Replacements in a nanobody against Rossellomorea acetaldehyde dehydrogenase

The target is acetaldehyde dehydrogenase from Rossellomorea, or possibly one domain of it.

Target sequence: MSVSATDAAVGVIKRLREKHGPLLFHQSGGCCDGSAPICLEEGDLLIGDGDVLVGTVSQTPFYMSREQFEYWKAFDILLDVKEGRGGMFSLESAIGVRFVTTSSLKK

Starting nanobody (VHH): QLQLVESGGGLVQAGGSMRLSCAASGSIDGEAMGWHRQAPGKQRELVAAILRRWTNYDDSVKGRFTISRDNTKNTVYLQMNSLKVEDTAVYYCARIDVLTEEADYWGQGTQVTVSS

Co-folded model of the target and the binder:
């Protein structure tokens, strides 16, 4: 499993890092189209034994629960951003966008 | 097991102010917390949420309500200003799972009634 980001997502990440400092992503739901990872300040979510570091996008770690990772490890993840509103605690919602992921089977 | 106890509710005239408090039985430092409300005949809905310094508000209360916390007292507050009759509801304090965005602990609720 790997994670990559579109140029649009990288742009938003850099903007959020300038305002909030170091960030993290956590994929809390399924990895199907329309799933939204949460974007938080580093330290606002404790990362522990139940979490897997999937990769790093624009200097920002992307985590997934171990259960989710084992279920979806045959997929690659693309992080993108669209207009809309992110989750209740996701930082990008304040600037009128939402992070989204799409998945594809590894070849 | 975390227990949450709301206080400060009651009757207030429209245009008035009220401050709700939510006392937690244990540390809430680092926890996401929220205030929800349930009006008669409606579903419980999020009013305000706080995670450390990050706050989020329902559009209907922005500019009028302020959520805050005092981690040394394990207490969350909701300052409600410019109250409207439509704000009449039972207000609940909750701890929110950041990843699922669902409350996993609830208080008993405190009634807020705004009279015209």
């Amino acid at each position: 499993m790997s994670v990559s980001a579109t140029d649009a997502a990288v742009g938003v990440i850099k903007r959020l890092r300038e305002k909030h400092g170091p960030l993290l992503f956590h994929q809390s739901g399924g990895c199907c189209d329309g799933s939204a990872p949460i974007c938080l300040e580093e330290g606002d979510l404790l990362i522990g034994d139940g979490d897997v570091l999937v990769g790093t996008v624009s200097q920002t770690p992307f985590y997934m629960s171990r259960e989710q990772f084992e279920y979806w490890k045959a997929f690659d993840i693309l992080l993108d951003v669209k207009e809309g509103r992110g989750g209740m605690f996701s930082l990008e919602s304040a600037i009128g966008v939402r992070f989204v992921t799409t998945s594809s089977l590894k070849k | 097991q975390l227990q949450l106890v709301e206080s400060g509710g009651g009757l207030v005239q429209a245009g008035g102010s009220m401050r709700l408090s939510c006392a937690a039985s244990g540390s809430i430092d680092g926890e996401a917390m929220g205030w929800h409300r349930q009006a008669p005949g409606k579903q419980r809905e999020l009013v305000a949420a706080i995670l450390r310094r990050w706050t989020n508000y329902d559009d209907s209360v922005k500019g009028r309500f302020t959520i805050s916390r005092d981690n040394t007292k394990n207490t969350v507050y909701l300052q409600m200003n410019s109250l409207k009759v439509e704000d009449t509801a039972v207000y609940y304090c909750a701890r929110i799972d950041v990843l699922t965005e669902e409350a996993d602990y609830w208080g008993q609720g405190t009634q807020v009634t705004v009279s015209s």

The site on the target combines helix residues H20 and L91, strand residues H26, I38, L40 and E41, and loop residues S28, D44, L45, G87, M88 and F89. Numbering runs sequentially along each chain, without an antibody scheme.

All structures and binding effects here are model predictions, and experiments might show otherwise. Each variant makes replacements in the reference, the best nanobody so far.

Variant 1. E101->D shortens a CDR3 glutamate that lies against target G87 and M88 and hydrogen-bonds to the M88 backbone. Introduce it and the result is a decline in predicted binding. Aspartate keeps those contacts, but binder A49 and N56 let go of target M88, and binder V98 leaves target L40. In this background, the shorter reach may pull the rest of the interface out of place.

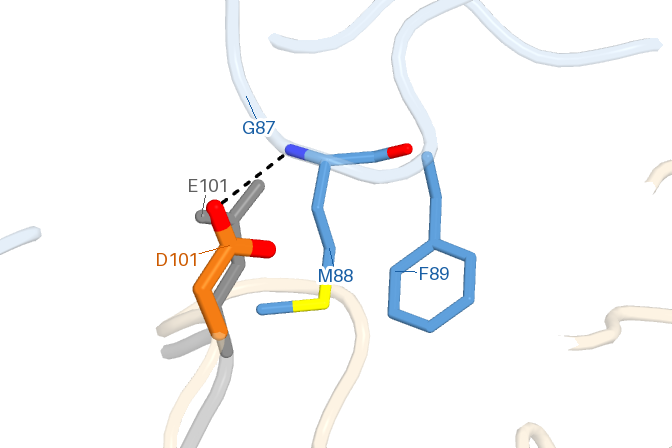
E101->D beside target G87, M88 and F89, with the old side chain gray, the new one orange and target residues blue. In every panel, a dashed line is a polar contact in that particular model; a bond that most other predictions lack is treated as absent in the text.

Variant 2. L51->Y, Y57->I and V98->D come together. Binder L51 touches target D44 and F89, binder V98 touches target L40 and F89, and binder Y57 has no lasting contact. Introduced into the reference, the set produces a large loss in predicted binding. No reliable bound arrangement emerges. A charge facing hydrophobic side chains is a plausible cause, though V98->D is not tested alone.

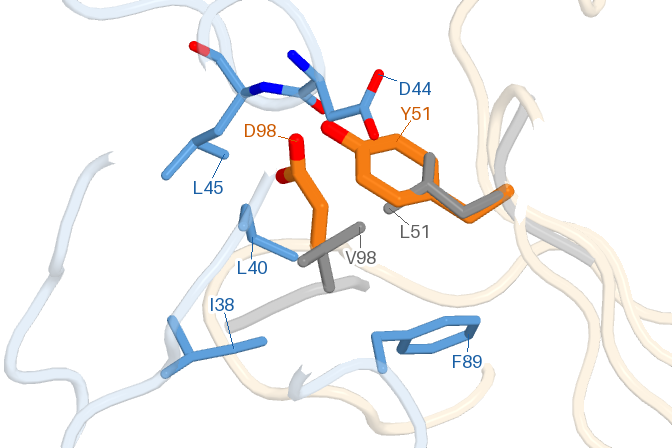
L51->Y and V98->D laid onto the reference pose, near target L40, D44 and F89.

Variant 3. L99->M replaces a CDR3 leucine resting on target H26, S28 and L45. Modelled binding strength seems lower than for the reference. Methionine touches the same residues, so the contacts do not explain the drop. Perhaps branched leucine fits better than a flexible chain.

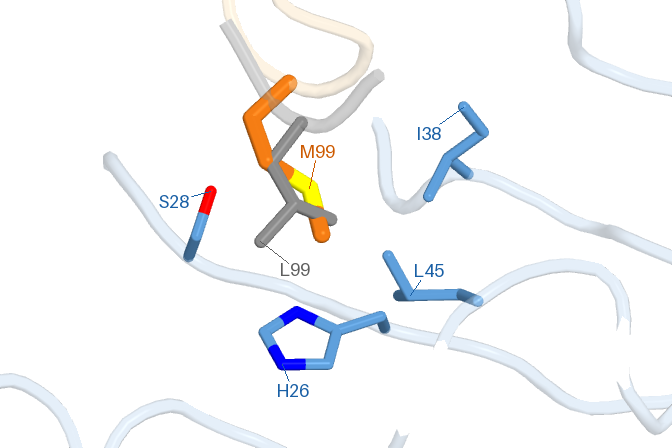
L99->M with target H26, S28, I38 and L45.

Variant 4. A32->F, L51->F and R52->L span CDR1 and CDR2. The alanine touches target F89, the leucine touches target D44 and F89, and the arginine forms salt bridges with target E41 and D44. When these replacements enter the reference, predicted binding declines. Binder F32 adds target M88, binder F51 trades target D44 for L40, and binder L52 touches target D44 without charge pairing. Binder A49 and I96 lose target M88, as does the hydrogen bond from binder N56. The new rings may crowd this loop, but no single replacement can be blamed.

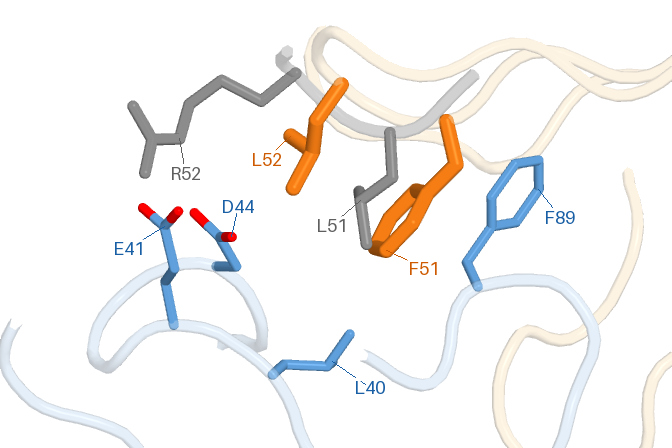
L51->F and R52->L with target L40, E41, D44 and F89.

Variant 5. A32->Y and E101->L replace the alanine on target F89 and the glutamate on target G87 and M88. Make both and what follows is a steep decline in computed binding. The complex cannot be placed with confidence. Tyrosine may be too bulky, or position 101 may need a polar group near the target backbone.

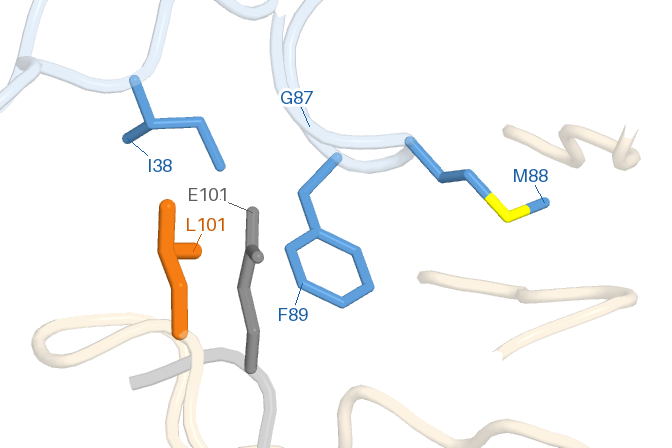
E101->L with target I38, G87, M88 and F89.

Variant 6. V98->P changes the CDR3 valine that meets target L40 and F89. In the reference, it produces a loss in predicted binding. The bound position is uncertain, so new contacts cannot be read. Proline restricts the backbone and may bend CDR3 away from a useful shape.

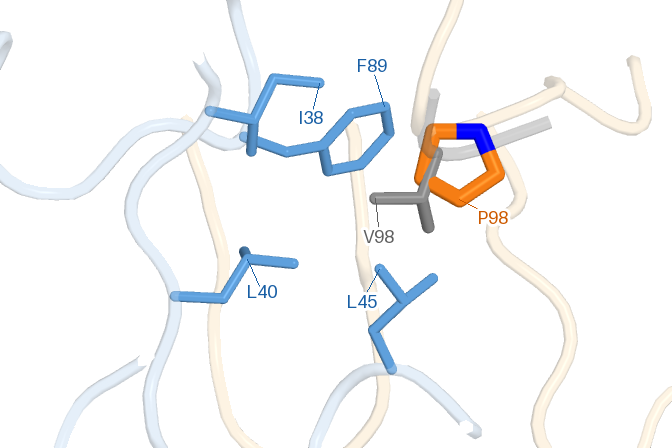
V98->P with target I38, L40, L45 and F89.

Variant 7. L99->Q puts an amide where leucine contacts target H26, S28 and L45. Predicted binding for this variant seems weaker than for the reference. No dependable pose is found. Together with the methionine result, this suggests that leucine's shape and hydrophobicity both suit the patch.

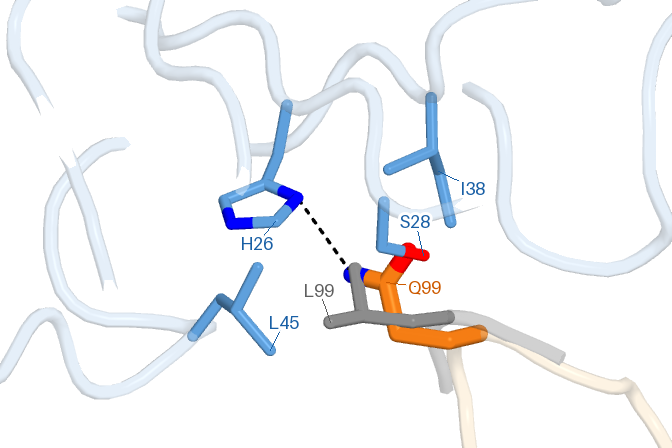
L99->Q with target H26, S28, I38 and L45.

Variant 8. L51->W enlarges the CDR2 residue lying on target D44 and F89. When it is introduced, modelled binding improves, and the variant becomes the reference. Tryptophan keeps those partners and reaches target L40. Binder R52 gains a hydrogen bond to the target D44 backbone, binder R53 a salt bridge to that aspartate, and binder W54 a contact with target E41. Binder I96 loses target F89 and binder V98 loses target L40. The broad indole probably spans the hydrophobic surface and seats CDR2 against the acidic edge.

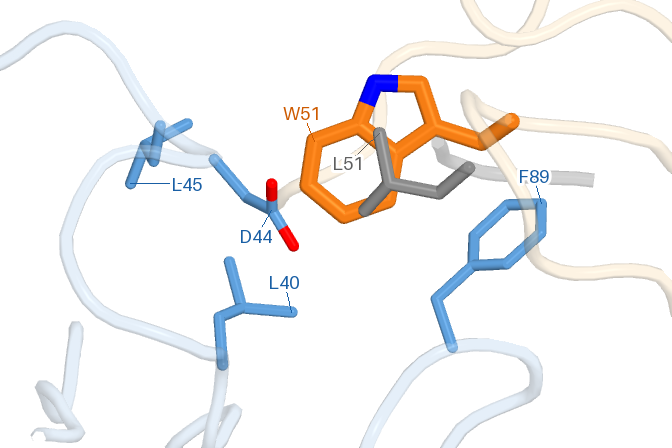
L51->W with target L40, D44, L45 and F89.

Variant 9. R52->L and E101->S replace the arginine that now bonds to the side chain and backbone of target D44, and the glutamate on target G87 and M88. Introduce the pair and the prediction is improved binding, so both carry forward. Leucine still leans on target D44, while serine keeps the M88 backbone hydrogen bond but not the G87 contact. Binder R53 may make the lost charge dispensable, although the contacts offer no clear source for the gain.

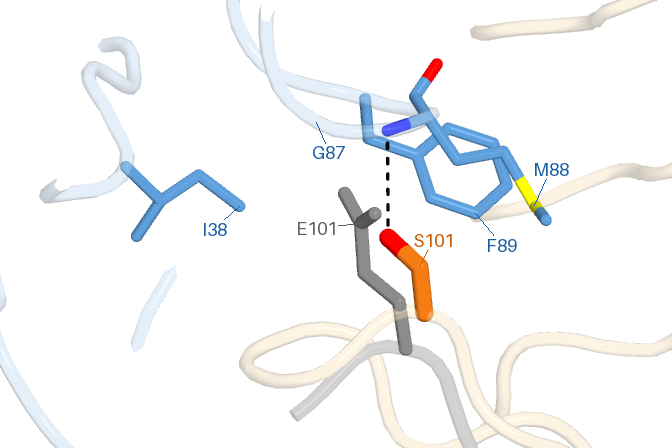
E101->S with target I38, G87, M88 and F89.

Variant 10. N56->P removes a CDR2 asparagine that touches target M88 and hydrogen-bonds to its backbone. Placed in the reference, it produces about no net change in predicted binding and is not kept. Proline and binder V98 both pick up target F89. Added nonpolar contact may offset the missing hydrogen bond.

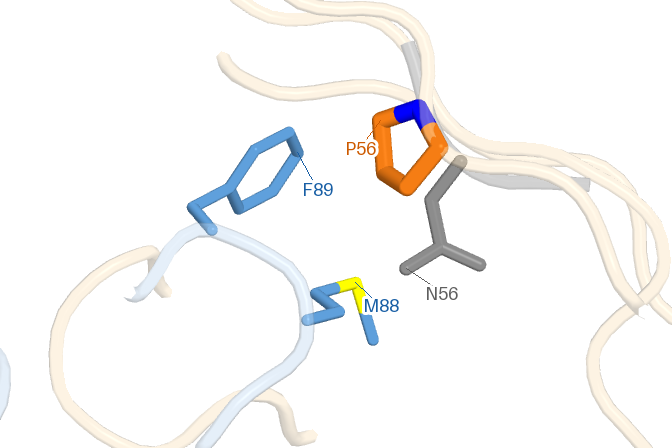
N56->P with target M88 and F89.

Variant 11. The replacements are W51->V, W54->N and S101->I. Binder W51 covers target L40, D44 and F89. Binder W54 covers target E41, F89 and L91 and hydrogen-bonds to D44, while the serine bonds to target M88. Computed binding strength seems far lower than for the reference. No trustworthy complex results. Removing both indoles probably strips out much of the buried surface, though the isoleucine may contribute.

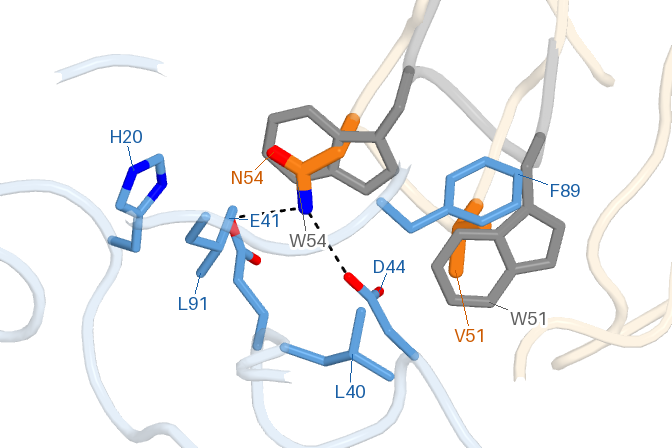
W54->N and W51->V with target L40, E41, D44, F89 and L91.

Variant 12. I50->S, R53->L and N56->Q all fall in CDR2. The isoleucine only grazes target F89, the arginine pairs with target E41 and D44, and the asparagine bonds to target M88. When they are introduced, predicted binding falls sharply. The nanobody has no well-defined placement. Lost charge pairing and weaker support for the loop are both possible causes.

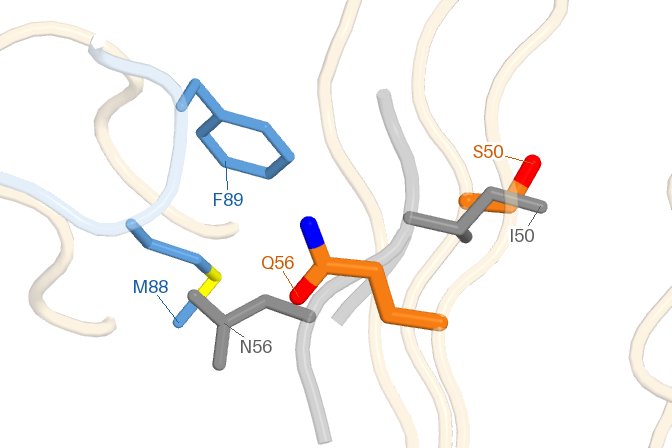
N56->Q and I50->S with target M88 and F89.

Variant 13. W51->I, L52->K and S101->I replace the tryptophan on target L40, D44 and F89, the leucine on target D44, and the serine bonded to target M88. Introduce them and expected binding drops a long way. The pose shifts. Lysine bonds to target D44 and the G43 backbone, but binder I51 misses target L40, and binder I101 merely brushes target I38 and F89. Binder R53 and W54 lose their bonds to target D44. The new polar contacts apparently cannot repay these losses.

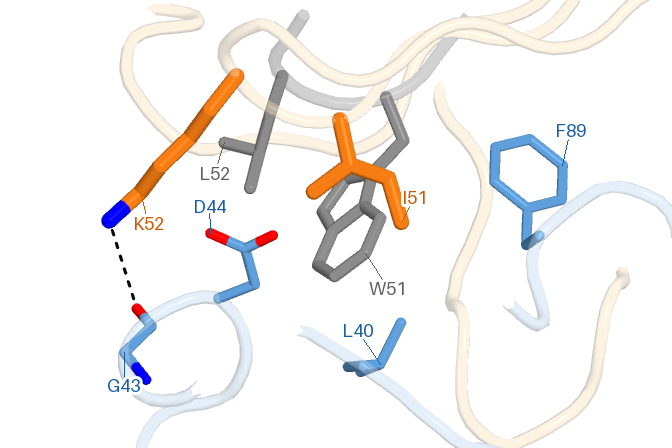
W51->I and L52->K with target L40, G43, D44 and F89.

Variant 14. E31->L, N56->I and S101->D come together. The CDR1 glutamate has no steady partner, while the asparagine and serine each bond to the target M88 backbone. Introduced into the reference, the set produces a gain in predicted binding and is carried forward. Binder I56 lies across target M88 and F89, and binder V98 gains that phenylalanine too. Binder D101 keeps the backbone bond and adds target G87, while binder L31 has no stable contact. Fuller hydrophobic cover of the loop may explain the gain. Aspartate fares worse than glutamate in variant 1, but here it replaces serine among different neighbours, and its own effect is unknown.

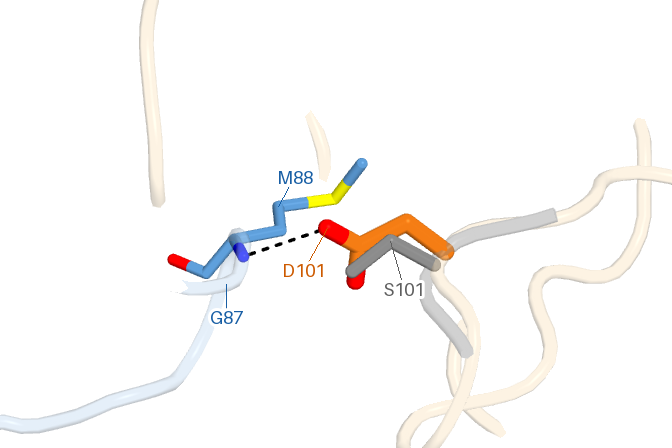
S101->D with target G87 and M88.

Variant 15. I50->V and L99->D change the isoleucine at the fringe of target F89 and the leucine on target S28 and L45. Modelled binding seems much weaker than for the reference. The binding mode is unresolved. Aspartate is the likelier cause, since milder departures from leucine at 99 are already unfavorable, but the valine is not ruled out.

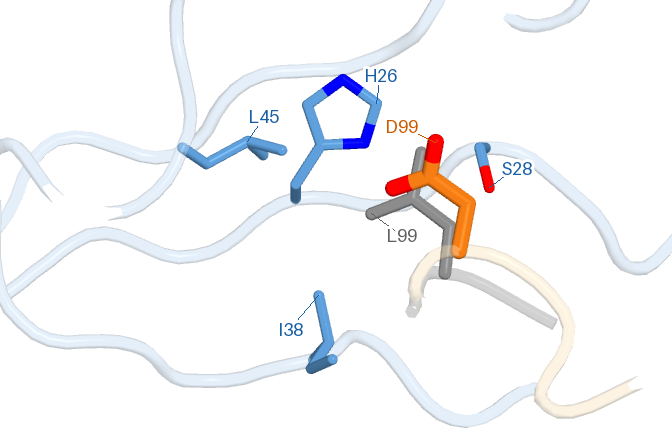
L99->D laid onto the reference pose, near target H26, S28, I38 and L45.

Variant 16. W54->I replaces the tryptophan that now touches target H20, E41, F89 and L91 and hydrogen-bonds to D44. When it enters the reference, predicted binding declines steeply. Isoleucine retains only target F89. Binder W51 and L52 slip off target D44 and pick up target I38 and L45 respectively, and binder R53 loses target E41. The indole's breadth and its NH donor likely hold CDR2 in register.

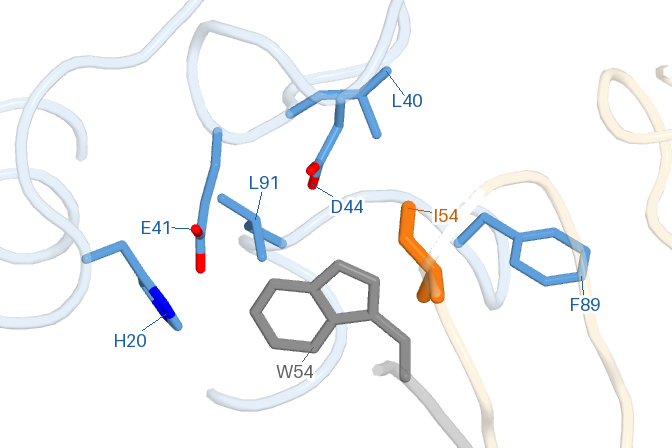
W54->I with target H20, E41, D44, F89 and L91.

Variant 17. W51->Y, W54->N and D101->F replace the tryptophans around target D44 and F89 and the aspartate on target G87 and M88. Combine them and the outcome is a large decline in computed binding. No convincing pose appears. Variant 16 suggests that losing binder W54 could be enough, although the other replacements may add to the cost.

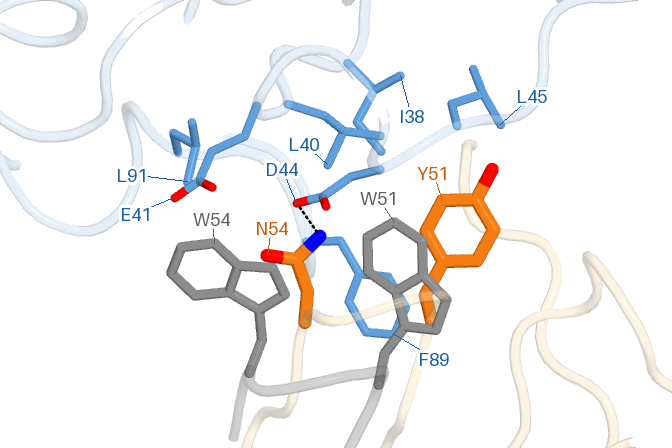
W51->Y and W54->N with target L40, E41, D44, F89 and L91.

Variant 18. R53->L removes the arginine that forms salt bridges with target E41 and D44. Introduced into the reference, it produces a loss in predicted binding. Leucine finds no lasting partner, which suggests that this position contributes through charge and reach.

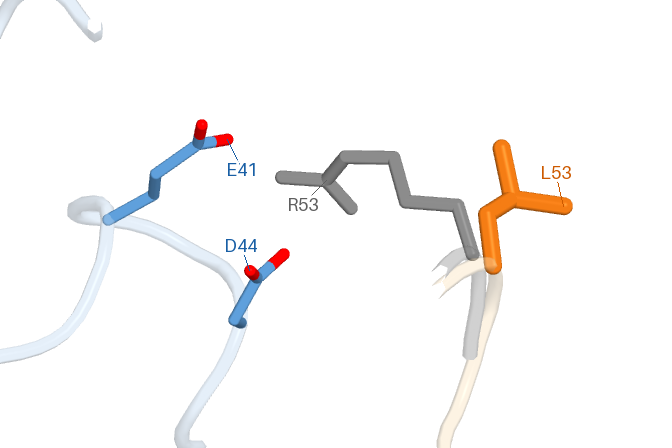
R53->L with target E41 and D44.

The best design is variant 14, with a confidently modelled interface and far better predicted binding than the start. Relative to the start, it carries E31->L, L51->W, R52->L, N56->I and E101->D.

Final nanobody: QLQLVESGGGLVQAGGSMRLSCAASGSIDGLAMGWHRQAPGKQRELVAAIWLRWTIYDDSVKGRFTISRDNTKNTVYLQMNSLKVEDTAVYYCARIDVLTDEADYWGQGTQVTVSS

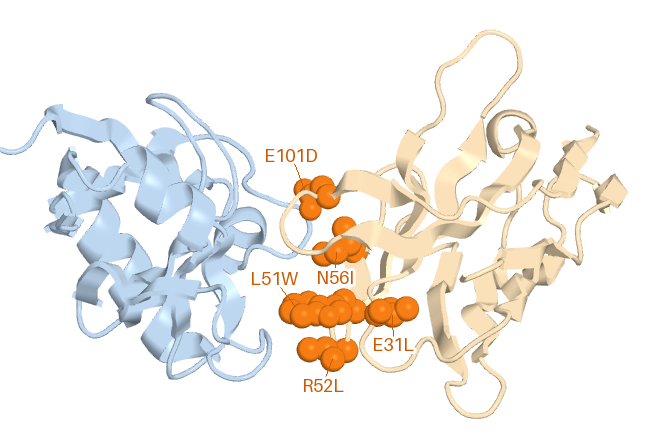
The whole final complex, with the target pale blue, the binder pale orange and side chains that differ from the start as orange spheres.

The predictions favor a binder that surrounds target M88 and F89 with hydrophobic side chains and meets target E41 and D44 with a positive charge. The clearest support is in binder CDR2, for tryptophan at 51 and 54 and arginine at 53. Leucine at 52 and isoleucine at 56 suit the best design, though neither is tested alone. In CDR3, the predictions favor valine at 98, leucine at 99 and a polar residue at 101 that preserves the hydrogen bond to the target M88 backbone.

They disfavor shrinking binder W54, removing the charge at 53, proline at 98, and flexible or polar side chains at 99. Aromatics at 32, smaller residues at 51, aspartate at 98 and hydrophobic residues at 101 also look best avoided, although that evidence comes mostly from combined replacements.